Side-chain swaps in a minibinder against a 3'-5' exonuclease domain protein

The target is a 3'-5' exonuclease domain-containing protein from Acereae, possibly a single domain of it.

Target sequence: MASYEVLMEDGESIYTVLVNDYDSTTVNYSNLFLQEGEGDTIIGFDTEWSYMHYEKETKVVLLKFCNRASCLVVKINDNYTLVNKNLGRFFCNKAFVFAGVHMQKDLEKLRKQVGFEVPNFVDLSQLASKVFNRPLLSACGVRELANEVLLDQEIKPGVFNALAESDLRGENFSRDLIKAATADAYAAYKIAKTLLK

The site is a mostly helical patch with both nonpolar and charged side chains, and it faces a 78-residue minibinder.

Starting binder: SVERFVEAMREVMEKLRRKGITPENAEIVLREAIGKMSREEAIEFLRALVDGFKGMDSPLLKIIYKVAKKLLKEVEGQ

Predicted starting complex, target first:
């Protein structure tokens, strides 16, 4: 389990913790966020998917979670049942609201592939569409929403989607992958914090 | 209702991100999308984009707005 200090474009410093397949059995996911939260119940949530040529299907490879000060990046491996149990308990913790963009189909695939339920979830594109009374915002991705919801425009398009497939499949996480994954989850958190308050 | 176009719009945005966010690529992607529609449905879709994204700040949305405006004039003039 490794940790990194990641500087966001808005000047916030985020502690990003990497959990790989080998470390997953010792992680209390809820405690990683509660030490910094002081009642912060919103978790920015995002996923990464990779096409598996042998299985001929797209499978989840990363789960990304972020609050005000902490980010958790979890690499998913089909072979670890204990990872599923610990993450399942995290998703079902009533203290948290998980907020992400366009994740309905992703949540269904997570349930089918790895058995996770996310009972307390908010779709940010749907929420933004309603708050601003602009129906087509429900079609927007995290970058478009960040630009329209976060008035300072500190999260820029292009960088957050530039995760190379080689970065997703490697054992070591590059600094660029850590920064991109943190920024994606942090953007979801910031959008949610703005829309839900 | 505009909501019936949300999925078509998501597909346009995704294709545009993959091709590169340029006016040229936006035109290609939007013409492909409206080519699957009747003339009347295409006009409704393009009007929804123009009205829905007017004044938006995102570069991707600005390009879609501008190209949708151009195509709407073209389709209405036929």
């Amino acid at each position: 389990m490794a940790s990194y200090e990641v500087l966001m474009e808005d000047g916030e410093s985020i502690y990003t913790v990497l959990v790989n397949d080998y470390d997953s059995t010792t992680v209390n996911y809820s405690n990683l966020f509660l030490q910094e939260g002081e009642g912060d119940t919103i978790i920015g949530f995002d996923t990464e998917w990779s096409y598996m040529h042998y299985e001929k299907e797209t499978k989840v490879v990363l789960l990304k979670f972020c609050n005000r000060a902490s980010c958790l990046v979890v690499k998913i491996n089909d072979n670890y049942t204990l990872v599923n149990k610990n993450l399942g308990r995290f998703f079902c913790n009533k203290a948290f609201v998980f907020a992400g963009v366009h994740m309905q189909k992703d949540l269904e695939k997570l349930r089918k592939q790895v058995g996770f339920e996310v009972p307390n979830f908010v779709d940010l594109s749907q929420l933004a569409s309603k708050v601003f009374n602009r129906p087509l915002l429900s079609a927007c991705g995290v970058r478009e929403l960040a630009n329209e919801v976060l008035l300072d425009q500190e999260i820029k398009p292009g960088v957050f989607n530039a995760l190379a497939e080689s970065d997703l499949r490697g054992e070591n996480f590059s600094r660029d992958l850590i920064k991109a994954a943190t920024a994606d989850a942090y953007a979801a958190y910031k959008i949610a914090k703005t829309l839900l308050k | 209702s505009v909501e019936r176009f949300v999925e078509a719009m998501r597909e346009v945005m995704e294709k545009l991100r993959r091709k590169g966010i340029t006016p040229e690529n936006a035109e290609i992607v939007l013409r492909e999308a409206i080519g699957k529609m009747s003339r009347e449905e295409a006009i409704e879709f393009l009007r929804a984009l123009v009205d829905g994204f007017k004044g938006m700040d995102s570069p991707l949305l600005k390009i879609i707005y501008k190209v949708a405006k151009k195509l709407l004039k073209e389709v209405e003039g036929q």

On the target, P135, L136, L137, A139 and C140 supply nonpolar surface, while R134, R143, E144 and E148 carry charge. Every structure and effect on binding described here is computed, not measured. Each trial ranks a variant against the working design, the best so far, and its swaps carry forward only if it ranks higher.

Q: Trial 1 is F5N+D57V. Binder F5, in helix 1, has no steady target contact, and loop residue D57 makes a backbone hydrogen bond to target E148. What happens?

A: Predicted binding is stronger, and both swaps are kept. V57 retains the bond and packs against target N147, while N5 grazes L136; several neighboring contacts shift. Removing a negative charge beside E148 may help, though neither swap is tested alone.

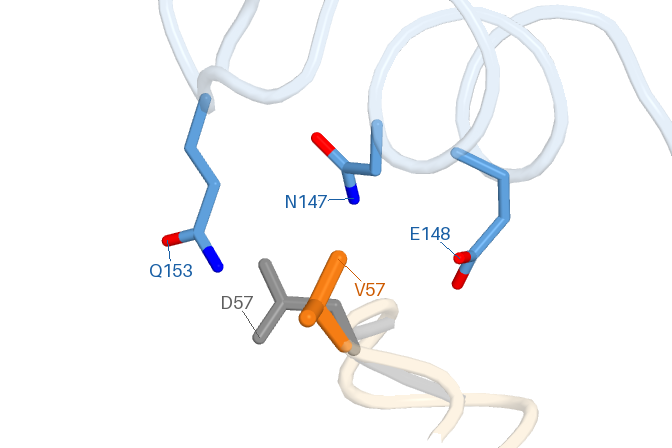
D57V near target N147 and E148, with the old side chain gray, the new one orange and target residues blue. In every panel, a dashed line is a polar contact in that particular model; the text goes by what most predictions agree on, which may be fewer bonds.

Q: Binder L49, in helix 3, only brushes target L136. How does L49A fare in trial 2?

A: The modelled interface improves, so A49 stays. It still just brushes L136, but binder V6 now meets target S138 and binder M56 meets L137, while binder M13 leaves E144. The smaller side chain may let the helices settle differently.

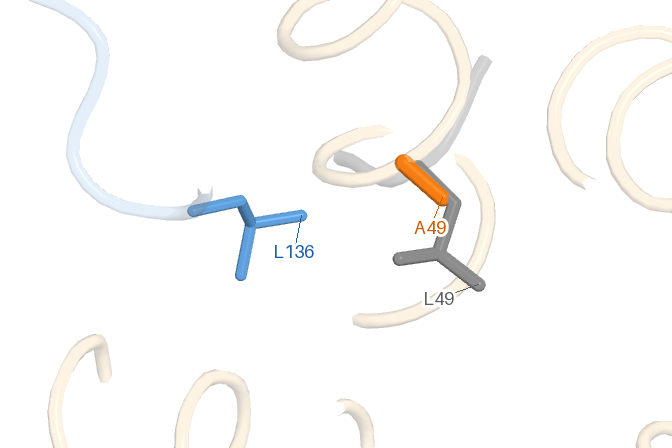
L49A beside target L136.

Q: Trial 3 makes the swap R17K in helix 1, where the arginine forms a salt bridge with target E144. What is the effect?

A: Predicted binding is about the same, and R17 remains. Lysine forms the same bridge, so either positive side chain seems to serve.

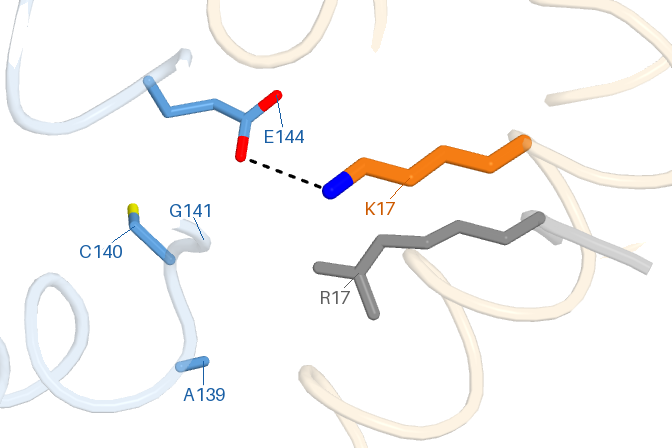
R17K with target C140 and E144.

Q: Trial 4 is G52E+M56K. Binder G52, in helix 3, makes a backbone hydrogen bond to target R134, and loop residue M56 lies against R134, L137 and E148. What follows?

A: The pair is computed to be unfavorable. E52 adds contacts along target R134 to L136, and K56 forms a salt bridge with E148. However, K56 loses L137 and brings positive charge near R134, and binder K54 loses its backbone bond to R134. These costs probably outweigh the gains.

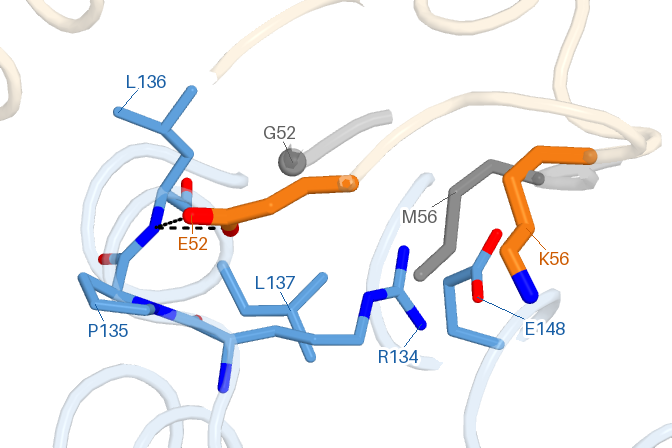
G52E+M56K with target R134, L136, L137 and E148.

Q: Binder M9, in helix 1, rests on target L136 and A139, and F53, in helix 3, rests on L136. What does M9I+F53W do in trial 5?

A: The modelled interface deteriorates sharply. Both new residues touch L136, but I9 misses A139 and binder V6 loses target S138. Branched isoleucine, bulkier tryptophan or both may fit this patch poorly.

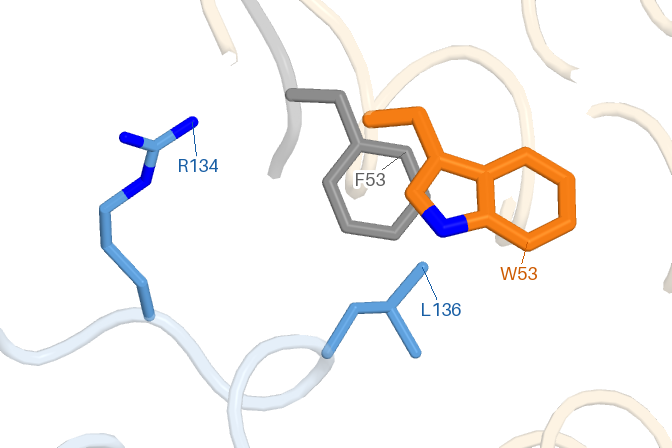
F53W near target R134 and L136.

Q: Trial 6 is V6F+A48I. Binder V6, in helix 1, contacts target S138, while A48, in helix 3, scarcely reaches L136. How does this variant rank?

A: Predicted binding is much weaker. Both replacements pack against L136, and F6 also against P135, but binder M9 loses target A139. Extra bulk around L136 plausibly props the surfaces apart.

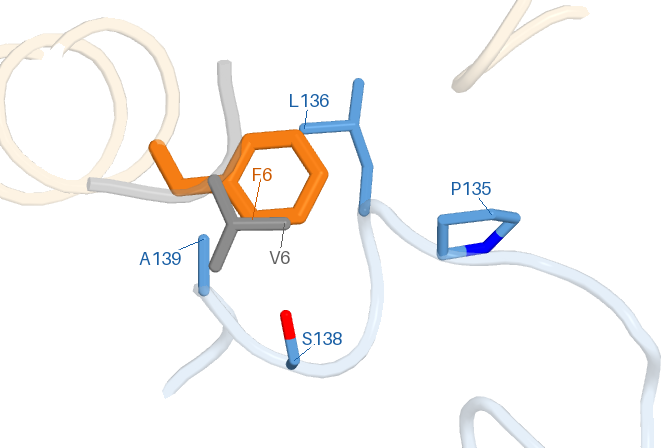
V6F with target P135, L136, S138 and A139.

Q: Binder L61, in helix 4, lies against target C140, E144 and E148. What comes of L61I in trial 7?

A: The modelled interface is about as good, and L61 stays. Isoleucine keeps both glutamate contacts and gives up C140, apparently a tolerable loss for a similar nonpolar side chain.

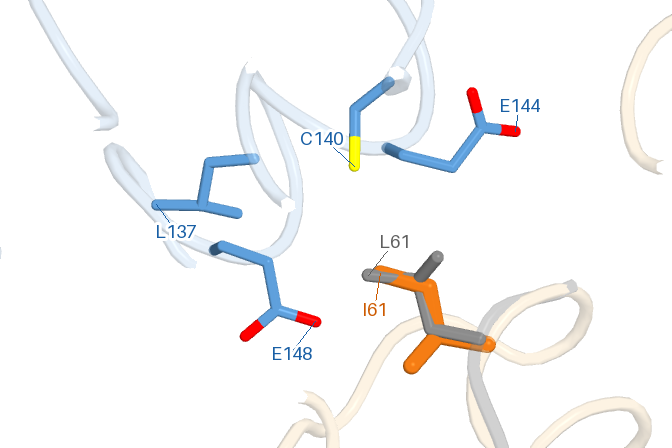
L61I with target C140, E144 and E148.

Q: Trial 8 is V2A, early in helix 1, where valine grazes target P135. What is the result?

A: The swap is computed to be roughly neutral and is not kept. A2 has no steady target contact, suggesting that this position contributes little.

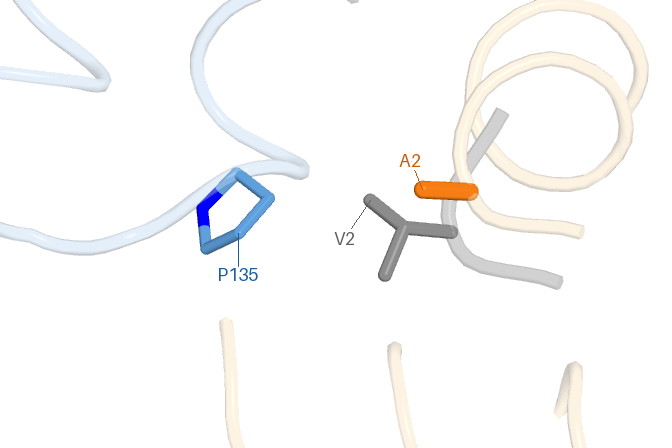
V2A beside target P135.

Q: Trial 9 changes the loop with K54S+M56R. Binder K54 has a backbone hydrogen bond to target R134, and M56 touches R134, L137 and E148. What happens?

A: Predicted binding is weaker. S54 loses steady contact, and R56 forms a salt bridge with E148 but leaves L137 and sits near the positive R134. As in trial 4, a bridge seems a poor trade for methionine's packing, though neither trial isolates position 56.

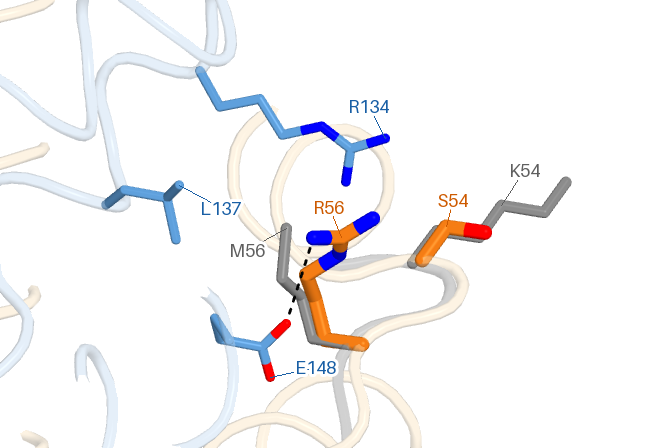
K54S+M56R with target R134, L137 and E148.

Q: Binder R17 pairs with target E144, and K54 bonds through the backbone to R134. How does R17K+K54R compare in trial 10?

A: Predicted binding hardly changes, so the working design stands. Both interactions survive, as might be expected from swaps that preserve charge.

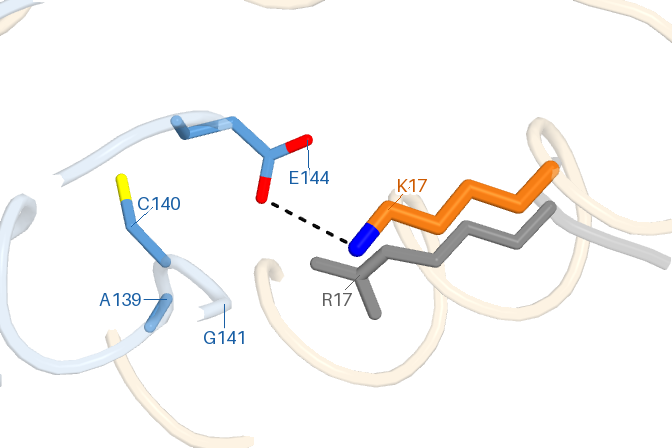
R17K near target C140 and E144.

Q: Trial 11 is N5Q+R17H, both in helix 1. Binder N5 lightly touches target L136, and R17 has its salt bridge to E144. What is the outcome?

A: The modelled interface improves, and both swaps join the working design. Q5 remains marginal, while H17 hydrogen-bonds to E144 and packs against target R143. A mostly neutral histidine may suit that positive neighbor better than arginine or lysine does, although Q5 could also contribute.

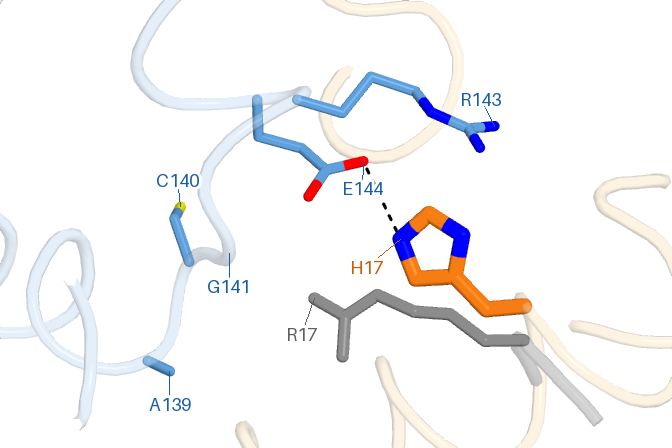
R17H with target R143 and E144.

Q: Binder Q5 skims target L136, and L60, in helix 4, leans on E144. What does Q5R+L60T do in trial 12?

A: The pair is computed to make little difference and is left behind. R5 still only skims L136, and T60 adds a hydrogen bond to E144. Small gains in the loop may be offset by binder M13 losing target A139.

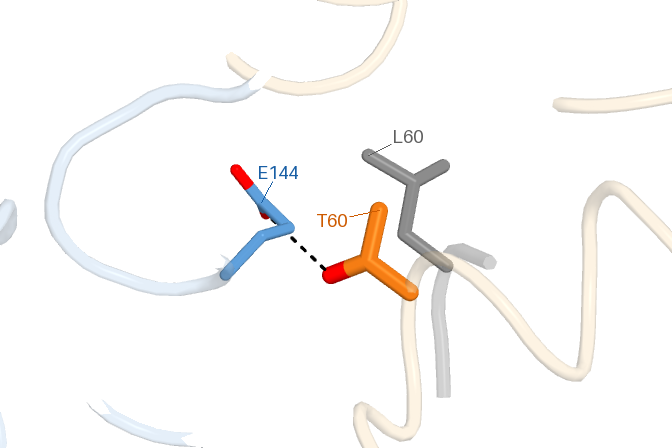
L60T beside target E144.

Q: Trial 13 is M13F+A48G. Binder M13, in helix 1, covers target A139 and C140, and A48 grazes L136. How does it fare?

A: Predicted binding is far weaker. The contacts stay the same, so they do not explain the result. A rigid ring may fit badly, or glycine may destabilize helix 3.

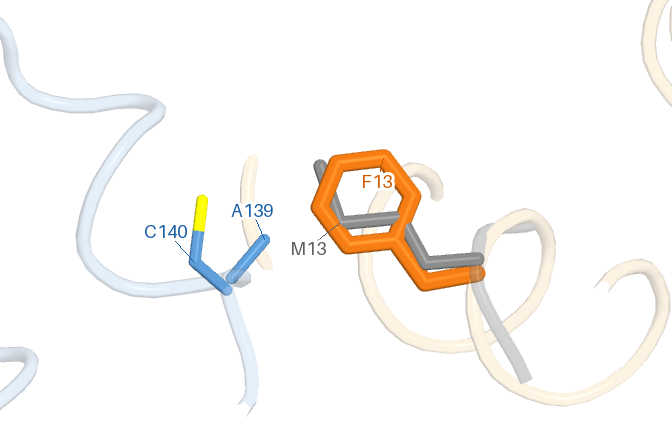
M13F with target A139 and C140.

Q: Binder loop residue S58 touches target E144 and N147 and makes a backbone hydrogen bond to E148. What follows from S58R in trial 14?

A: This single swap is computed to be strongly unfavorable. R58 keeps the E148 bond and adds hydrogen bonds to the backbone of target N147 and L151, but both it and binder L61 lose E144. The long side chain probably displaces a loop that serine lets sit close.

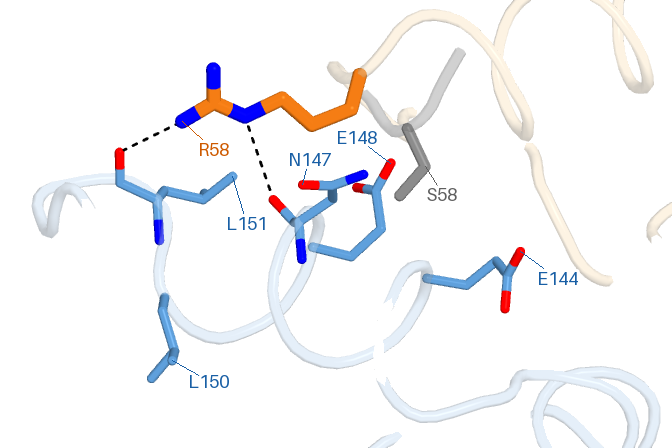
S58R with target E144, N147, E148 and L151.

Q: Trial 15 is K54R+L61H. Binder K54 has its backbone bond to target R134, and L61 meets C140, E144 and E148. What is the effect?

A: The modelled interface deteriorates greatly. R54 keeps its bond and is tolerated in trial 10, which points to H61. Histidine gains a hydrogen bond to E148 and loses C140. Isoleucine loses C140 harmlessly, so polarity or ring shape is the likelier problem.

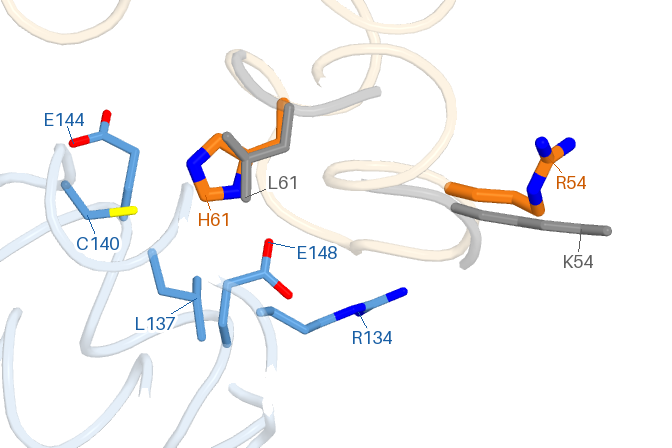
K54R+L61H with target R134, C140, E144 and E148.

Q: Binder M13 sits on target A139 and C140, and M56 on R134, L137 and E148. How does M13W+M56Q rank in trial 16?

A: Predicted binding is much weaker. The binder cannot be placed reliably, so its new contacts are unknown. Tryptophan may be too large, and glutamine too polar for L137.

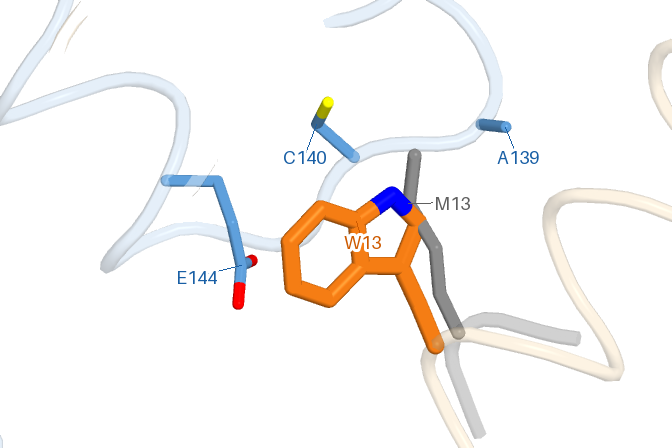
M13W with target A139, C140 and E144.

Q: Trial 17 is G52I, at the helix 3 glycine with a backbone hydrogen bond to target R134. What happens?

A: The swap is computed to be highly unfavorable. I52 packs against R134 and L136, but binder positions 52 and 54 both lose their backbone bonds to R134. The bond from 54 also disappears in trial 4, suggesting that a side chain at 52 obstructs close approach.

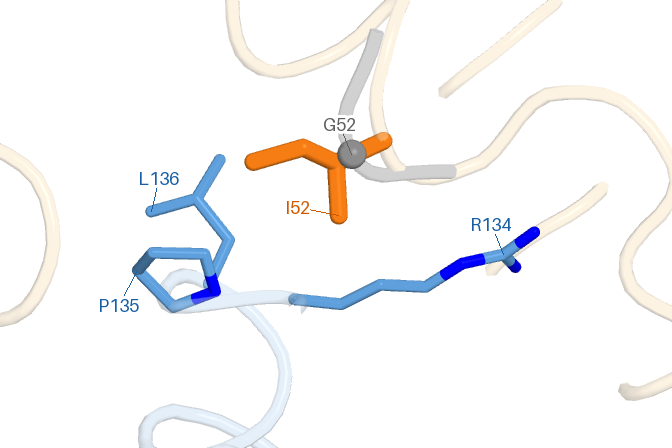
G52I with target R134, P135 and L136.

The best design is the trial 11 variant, carrying F5Q+R17H+L49A+D57V relative to the start. Its predicted binding is far stronger than the starting design's, and its interface is modelled with confidence.

Final binder: SVERQVEAMREVMEKLHRKGITPENAEIVLREAIGKMSREEAIEFLRAAVDGFKGMVSPLLKIIYKVAKKLLKEVEGQ

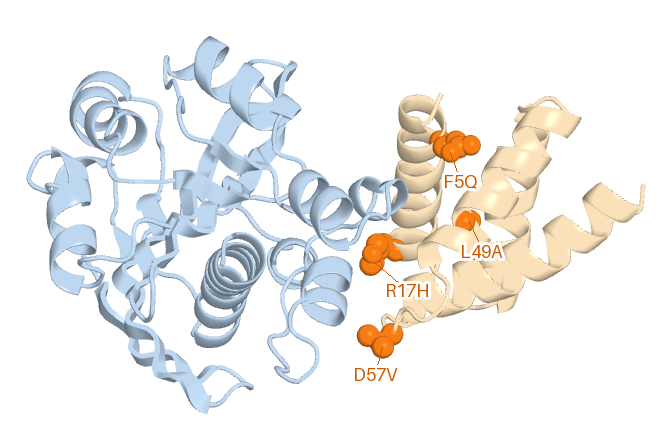
The final complex, with the target pale blue, the binder pale orange and side chains that differ from the start as orange spheres.

The predictions favor a nonpolar binder face of V6, M9, M13 and F53 over target L136, A139 and C140, with binder R10 reaching H102 and a small alanine at 49. Near target R134, they favor glycine at 52, intact backbone bonds from 52 and 54, and methionine at 56. Along target R143 to E148, they favor histidine at 17 (tested alongside Q5), valine at 57 (tested alongside N5), a small serine at 58, and leucine or isoleucine at 61.

Binder positions 2, 5 and 60 appear more tolerant. The predictions argue against bulk at 52 or 58 and, less certainly because those swaps come in pairs, against aromatics at 6 or 13, charged or polar residues at 56, and histidine at 61. On this target, added contacts seem a poor exchange for close packing and backbone hydrogen bonds.